# Stepwise changes to a minibinder for glutaredoxin

The target is glutaredoxin from *Flavonifractor plautii*.

Target sequence: MAIKVYGSNICPGTMRFVSILTAHGIMPQFINVTGSIDHLKEFITFRDTSPLYDGMRGSGAIGFPLVQLEDGTYTRDVNTVLAGLGIDEKMEFSK

Starting binder sequence: SSEEQMKEFFGMMTDEQRIDIIRSIVKRFGKMSTKQQAKVLRMLLVMMKAVKDEGLFEEVYRTVMNNASPEVRELVREFRREWDAMRRQ

The predicted pose of the binder on its target:
Amino acid sequence: MAIKVYGSNICPGTMRFVSILTAHGIMPQFINVTGSIDHLKEFITFRDTSPLYDGMRGSGAIGFPLVQLEDGTYTRDVNTVLAGLGIDEKMEFSK
Amino acid sequence: SSEEQMKEFFGMMTDEQRIDIIRSIVKRFGKMSTKQQAKVLRMLLVMMKAVKDEGLFEEVYRTVMNNASPEVRELVREFRREWDAMRRQ
Repeated sequence: MAIKVYGSNICPGTMRFVSILTAHGIMPQFINVTGSIDHLKEFITFRDTSPLYDGMRGSGAIGFPLVQLEDGTYTRDVNTVLAGLGIDEKMEFSK
Repeated sequence: SSEEQMKEFFGMMTDEQRIDIIRSIVKRFGKMSTKQQAKVLRMLLVMMKAVKDEGLFEEVYRTVMNNASPEVRELVREFRREWDAMRRQ
């Protein structure tokens, strides 16, 4: 079962994260939220209630990428995901 | 299909982004397991077909063949044949 990545092809953080995965031979299931209404509804439904988005709802910040691991758990901490996959590369974020 | 999803995903990228991923995969290719090498060859072919840079392809092919595990070498030859077939069209 593949890792799912919710994000957008026009989000630089999303694209950098999936680029690192693919460079290490890991093809995620990419859920392009800006390319499908069904994907958008799926993301918003999760974002509406998840504790991962506490403090972000209502701010205008989106919270991409969102990762669903193979065990079904969700996280926004992409560097913990990379470390868990044995990938020595890390993302640096800007505000 | 998985290949169609790959084409859609990489089709959303610029050539610069595709080239960056290609170079990153090639840099790590020799350290990958046999299974990972086989997986990334399909991704490389999709991206190389989109970029259509003959010089880059020859560089990538040489490096990948030199570092492929024995079990993967036939897949790399198939990678070359698919590229050559695309060029003749």

All structures and binding effects described here are inferred by computation, and none has been observed experimentally.

## Step 1. Positions 9, 10, 17 and 25

Changing binder phenylalanine 9 to leucine, phenylalanine 10 to asparagine, glutamine 17 to phenylalanine and isoleucine 25 to aspartate gives a large predicted regression from the parent sequence, the best design so far. In the parent, Phe9 and Phe10 of helix 1 cover target Val18, Phe30 and Thr22, while Ile25 of helix 2 meets target Ala23 and Gln17 grazes target Met15. The variant cannot be placed reliably, perhaps because so much nonpolar surface disappears at once.

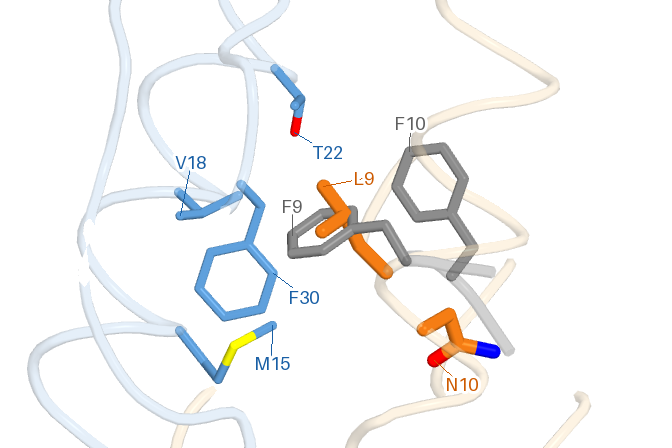
Binder phenylalanine 9 to leucine and phenylalanine 10 to asparagine near target Met15, Val18, Thr22 and Phe30, with old side chains gray, new ones orange and target residues blue. These views use one predicted model apiece and draw its polar contacts as dashes; the text counts only contacts that most of the models share.

## Step 2. Positions 2 and 25

Predicted affinity is severely compromised by changing serine 2 to methionine and isoleucine 25 to phenylalanine. Binder Ser2 has no lasting target contact, which casts suspicion on position 25, where a ring may be too bulky beside target Ala23. No dependable model of the complex emerges to check this.

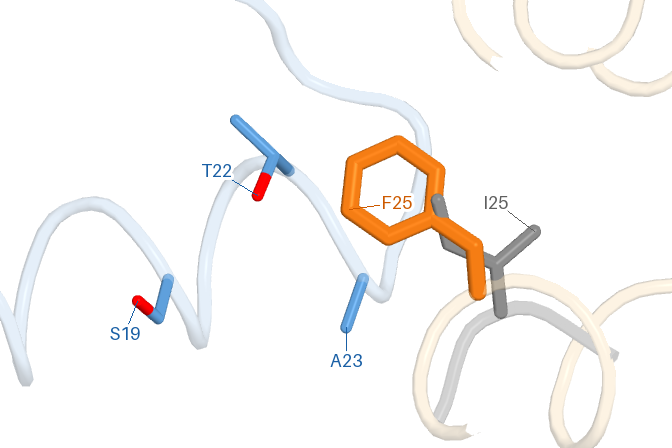
Isoleucine 25 to phenylalanine, overlaid on the parent's pose, near target Ser19, Thr22 and Ala23.

## Step 3. Positions 2 and 28

In our computational screen, changing serine 2 to aspartate and arginine 28 to proline is predicted to weaken binding greatly. Binder Arg28 hydrogen-bonds to target His24 in the parent, whereas the variant's placement is uncertain. Proline cannot donate that bond and may also distort helix 2.

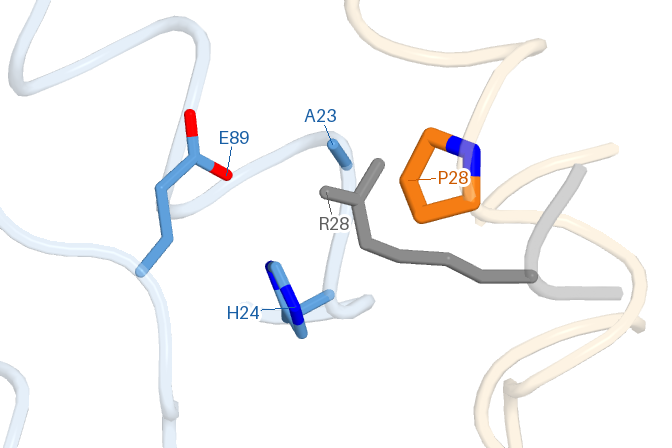
Arginine 28 to proline near target Ala23, His24 and Glu89.

## Step 4. Positions 9 and 25

The variant changing phenylalanine 9 to aspartate and isoleucine 25 to tyrosine is predicted to fall far behind the parent sequence. It finds no convincing binding mode. A carboxylate against target Val18 and Phe30 would be costly to bury, and tyrosine may crowd target Ala23.

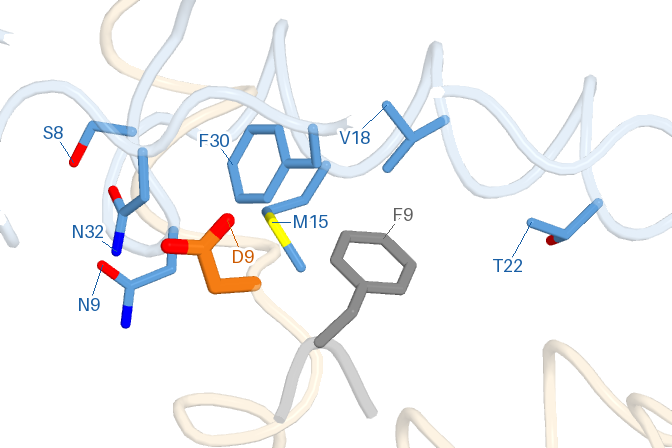
Phenylalanine 9 to aspartate, overlaid on the parent's pose, near target Met15, Val18, Thr22 and Phe30.

## Step 5. Positions 2, 9, 25 and 39

Expected affinity drops sharply on changing serine 2 to alanine, phenylalanine 9 to tryptophan, isoleucine 25 to valine and lysine 39 to proline. The complex is again unresolved. Tryptophan may overfill the space beside target Val18 and Phe30, and proline may disrupt binder helix 3, where Lys39 only brushes target Gly25.

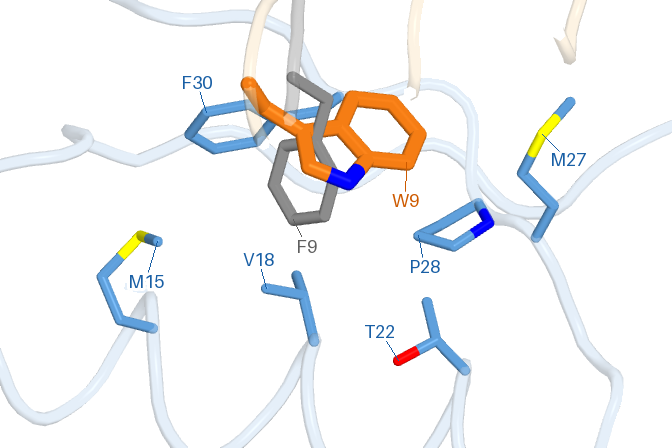
Phenylalanine 9 to tryptophan, overlaid on the parent's pose, near target Val18, Thr22, Met27 and Phe30.

## Step 6. Positions 2 and 25

Changing only serine 2 to alanine and isoleucine 25 to valine is predicted to weaken binding, though less severely. Valine offers target Ala23 one carbon fewer, but without a trustworthy pose the contacts cannot explain the loss. The starting design remains the parent sequence.

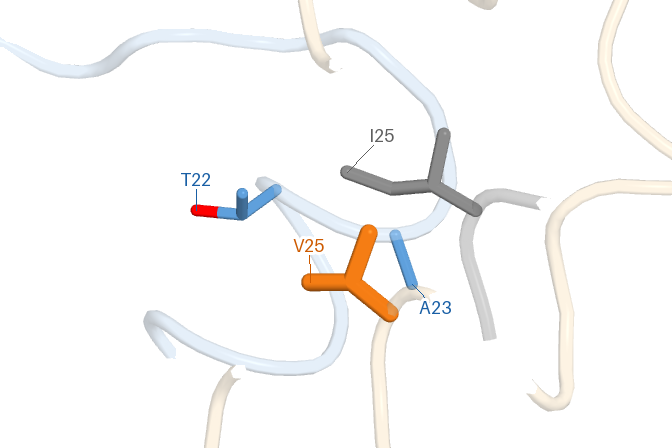
Isoleucine 25 to valine near target Thr22 and Ala23.

## Step 7. Positions 13 and 20

Changing methionine 13 to tryptophan and aspartate 20 to tyrosine gives a predicted improvement on the parent sequence. Binder Met13, in a loop, touches only target Met15, whereas Trp13 also reaches Asn9, Val18 and Phe30, and binder Phe9 gives up the latter two. Tyr20 adds contacts with target Met15, Arg16 and Ser19 where aspartate had none that persisted, and binder Ser24 gains a hydrogen bond to the Ser19 backbone. The wider coverage plausibly helps, although neither ring is tested alone. Both changes are carried forward.

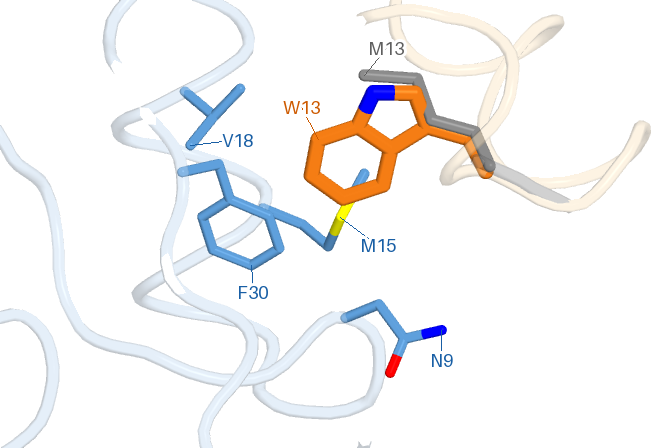
Methionine 13 to tryptophan near target Asn9, Met15, Val18 and Phe30, with the old binder overlaid on the new pose.

## Step 8. Positions 6 and 40

Predicted affinity is compromised by changing methionine 6 to isoleucine and valine 40 to serine. Binder position 6 still meets target Met27, but position 40, previously skimming target Thr22, Ala23 and Gly25, now skims only Ala23. Binder Ile21 also loses target Ser19. Thinner nonpolar packing may be responsible, so the parent is kept.

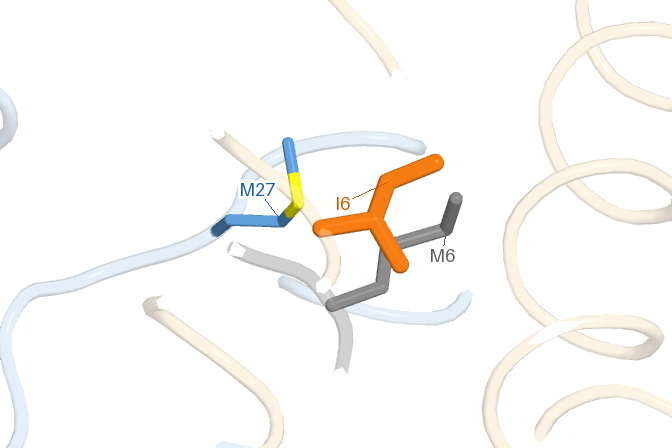
Methionine 6 to isoleucine beside target Met27.

## Step 9. Positions 24 and 39

Our calculations predict much weaker binding on changing serine 24 to aspartate and lysine 39 to glutamate. In the parent, these binder residues hydrogen-bond to the backbone of target Ser19 and Gly25, respectively. Both replacements make only glancing contact, probably because a carboxylate cannot donate to a backbone carbonyl. Their separate costs are unknown, and neither is kept.

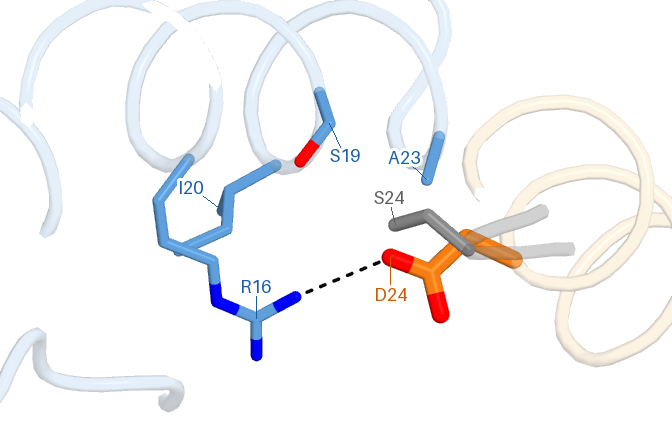
Serine 24 to aspartate near target Arg16, Ser19, Ile20 and Ala23.

## Step 10. Positions 10 and 12

Changing phenylalanine 10 to tyrosine and methionine 12 to phenylalanine gives a predicted regression. Binder Tyr10 retains target Thr22, and Phe12 adds target Asn9 and Asn32 to the existing Phe30 contact. However, the hydrogen bonds from binder Ser24 and Lys39 disappear, suggesting that extra bulk on helix 1 unsettles the other helices. The parent stands.

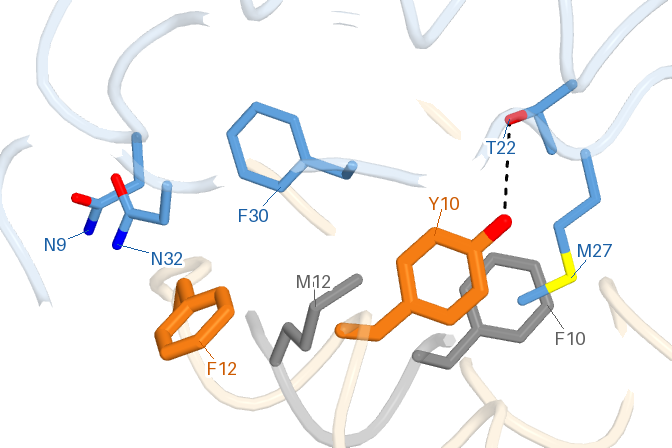
Methionine 12 to phenylalanine and phenylalanine 10 to tyrosine near target Asn9, Thr22, Phe30 and Asn32.

## Step 11. Positions 13 and 28

Predicted affinity is essentially unaltered by changing tryptophan 13 to phenylalanine and arginine 28 to serine. The smaller ring loses target Val18, and serine forfeits a salt bridge with target Glu89. New contacts from binder Phe9 to target Thr22 and Phe30, and a hydrogen bond from the binder Met12 backbone to target Asn9, may compensate. The parent sequence is retained.

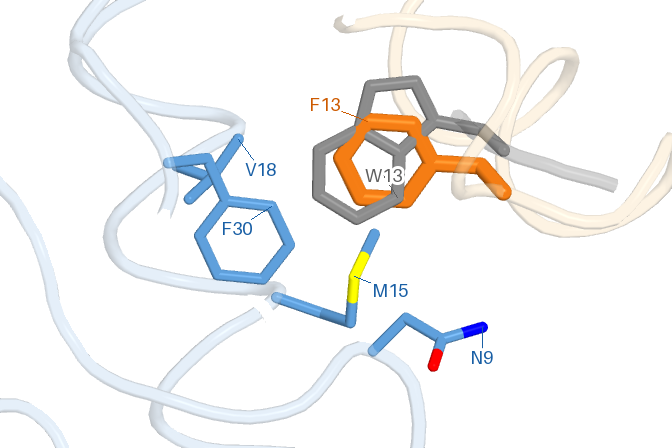
Tryptophan 13 to phenylalanine near target Asn9, Met15, Val18 and Phe30.

## Step 12. Positions 9, 24, 28 and 39

In our screen, changing phenylalanine 9 to lysine, serine 24 to asparagine, arginine 28 to asparagine and lysine 39 to arginine is predicted to weaken binding greatly. No credible pose results. Lysine brings charge to where binder Phe9 lies against target Met27 and Pro28, while the other changes alter the binder's polar links to target Ser19, Glu89 and Gly25. Any could contribute, and all are discarded.

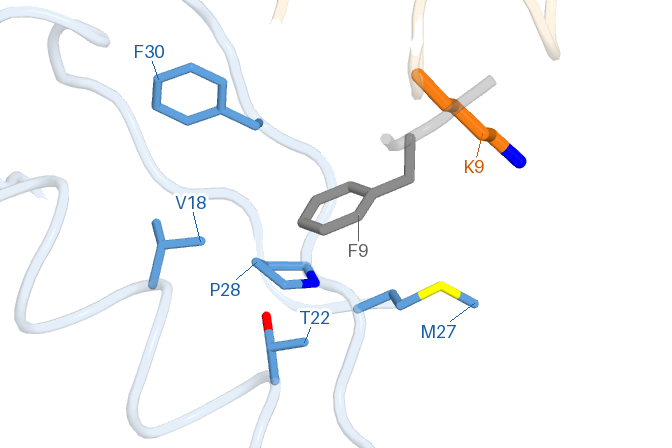
Phenylalanine 9 to lysine, overlaid on the parent's pose, near target Met27, Pro28 and Phe30.

## Step 13. Positions 6, 9, 10 and 17

Changing methionine 6 to phenylalanine, phenylalanine 9 to leucine, phenylalanine 10 to tyrosine and glutamine 17 to asparagine gives a predicted regression. Binder Phe6 keeps target Met27 and Leu9 shifts to target Val18 and Phe30, but Tyr10 loses target Thr22. Asn17, perhaps too short, lacks glutamine's hydrogen bond to the target Asn9 backbone. These losses may explain the decline, and the parent is kept.

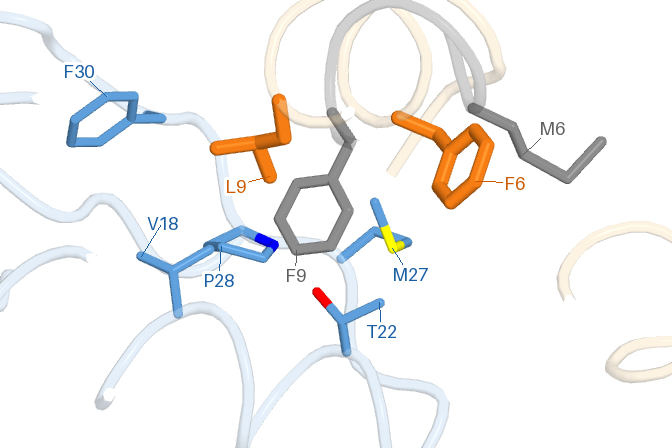
Phenylalanine 9 to leucine and methionine 6 to phenylalanine near target Val18, Met27, Pro28 and Phe30, with the old binder overlaid on the new pose.

## Step 14. Positions 25 and 32

Predicted affinity is improved by changing isoleucine 25 to valine and methionine 32 to glutamine. Binder Val25 preserves contact with target Thr22 and Ala23, while loop position 32 moves from target Ala23 to His24, a plausible partner for an amide. Binder Phe9 regains target Val18. Valine also featured in the regression at step 6, so its effect may depend on the accompanying changes. This variant becomes the parent sequence.

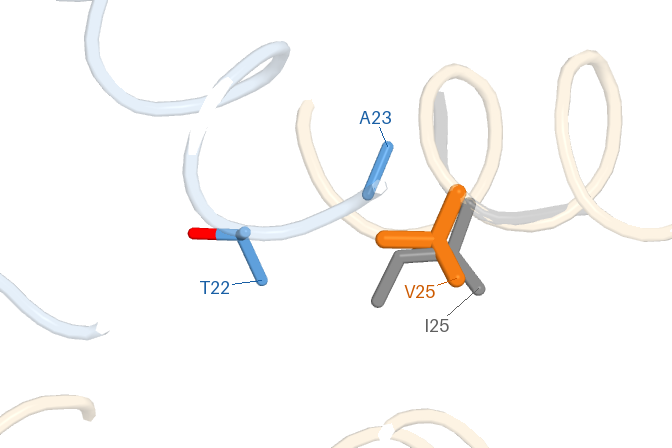
Isoleucine 25 to valine beside target Thr22 and Ala23.

## Step 15. Positions 13 and 21

Changing tryptophan 13 to leucine and isoleucine 21 to histidine is predicted to strengthen binding. Binder Leu13 keeps only target Met15. His21 trades Met15 for target Val18, retains Ser19 and Thr22, and hydrogen-bonds to Thr22, whose hydroxyl isoleucine cannot engage. Binder Phe9 gains target Met15, and the Met12 backbone bonds to target Asn9. Neighbors thus appear to take over tryptophan's role, and both changes are carried forward.

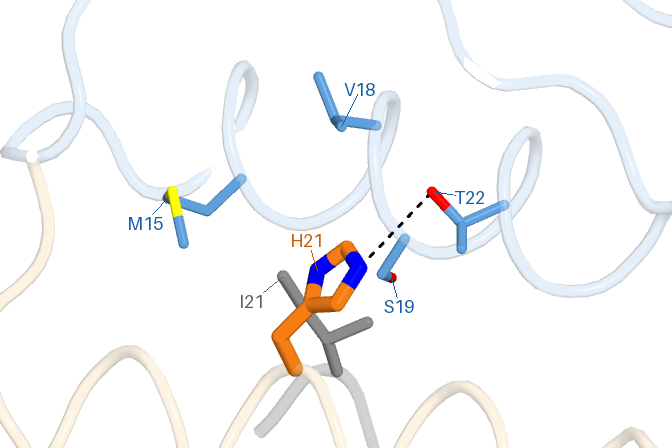
Isoleucine 21 to histidine near target Met15, Val18, Ser19 and Thr22.

## Step 16. Positions 6 and 12

Changing methionine 6 to glutamine and methionine 12 to glutamine leaves predicted binding about level with the parent sequence. Binder Gln6 keeps target Met27 but loses Thr22, while Gln12 exchanges contact with target Phe30 for a hydrogen bond to Asn32. Polar gains may offset the lost packing, and the parent keeps both methionines.

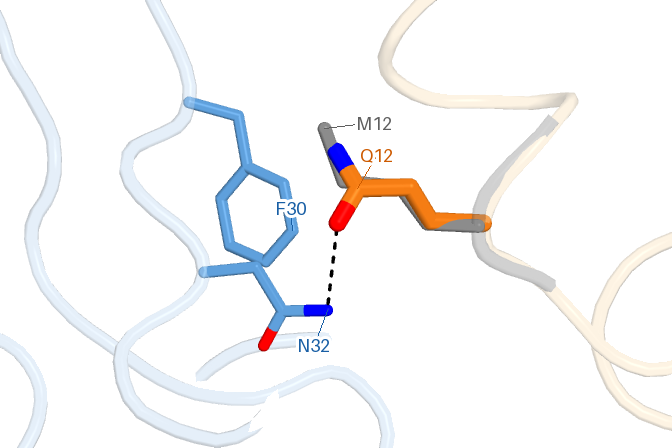
Methionine 12 to glutamine near target Phe30 and Asn32.

## Step 17. Positions 5, 20, 24 and 43

Predicted affinity is improved by changing glutamine 5 to arginine, tyrosine 20 to aspartate, serine 24 to glutamate and methionine 43 to leucine. Where glutamine made only faint contact, binder Arg5 lies along target Ala2, Pro28 and Gln29 and hydrogen-bonds to the Met27 backbone. Binder Gln32 also gains a hydrogen bond to target His24. These gains may outweigh the losses: Asp20 leaves target Met15, Glu24 touches target Ser19 without serine's hydrogen bond, and Leu43 keeps target Gly25 and Met27 but not Thr22. All four changes are retained.

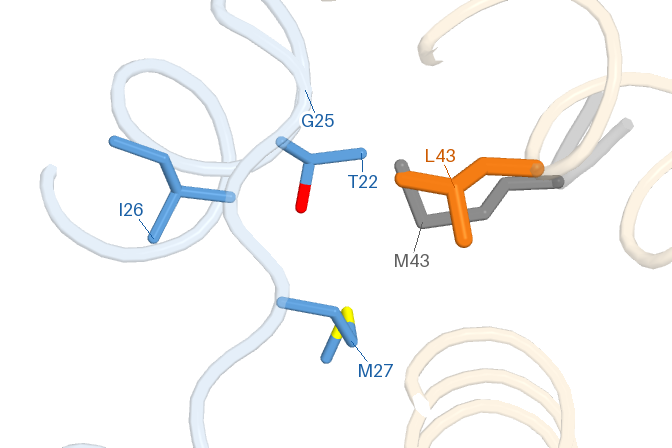
Methionine 43 to leucine near target Thr22, Gly25, Ile26 and Met27.

## The final design

The variant from step 17 is the best overall, with a confidently modelled interface and predicted binding far better than at the start. It carries Arg5, Leu13, His21, Glu24, Val25, Gln32 and Leu43, with position 20 back at its original aspartate.

Final binder sequence: SSEERMKEFFGMLTDEQRIDHIREVVKRFGKQSTKQQAKVLRLLLVMMKAVKDEGLFEEVYRTVMNNASPEVRELVREFRREWDAMRRQ

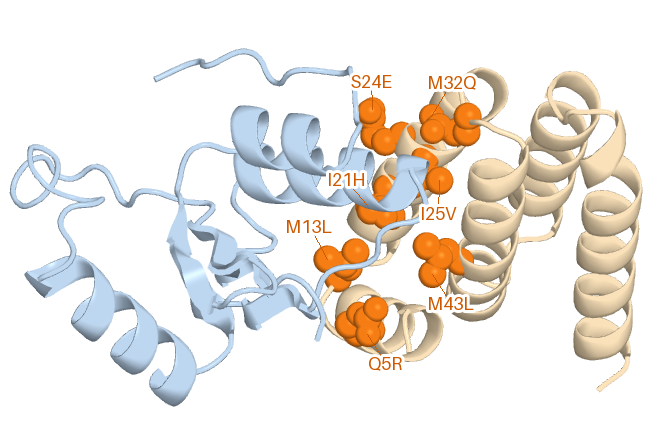
The final complex, with the target pale blue, the binder pale orange and side chains that differ from the start as orange spheres.

## What the target wants from a binder

The predictions favor nonpolar coverage of target Met15, Val18, Thr22, Met27 and Phe30, supplied by binder Phe9 together with Met6, Met12, Leu13 and Leu43. Near target Ala23 they favor compact aliphatic residues, such as binder Val25 and Val40. Binder position 21 accommodates histidine, which combines packing with polarity beside target Ser19 and Thr22.

Around this core, the models favor hydrogen-bonding side chains: binder Arg5 toward the target Met27 backbone, Gln17 toward target Asn9 and Gln32 toward target His24. Binder Arg28 pairs with target Glu89, although it sits near the like charge of target Arg16 and may be replaceable. Large aromatics at binder positions 13 and 20 prove dispensable in the models.

The predictions argue against replacing binder Phe9, especially with a charged residue, against rings or aspartate at position 25, against proline within the helices, and against pairing Asp24 with Glu39. Because every step combines changes, these preferences for individual positions remain inferences.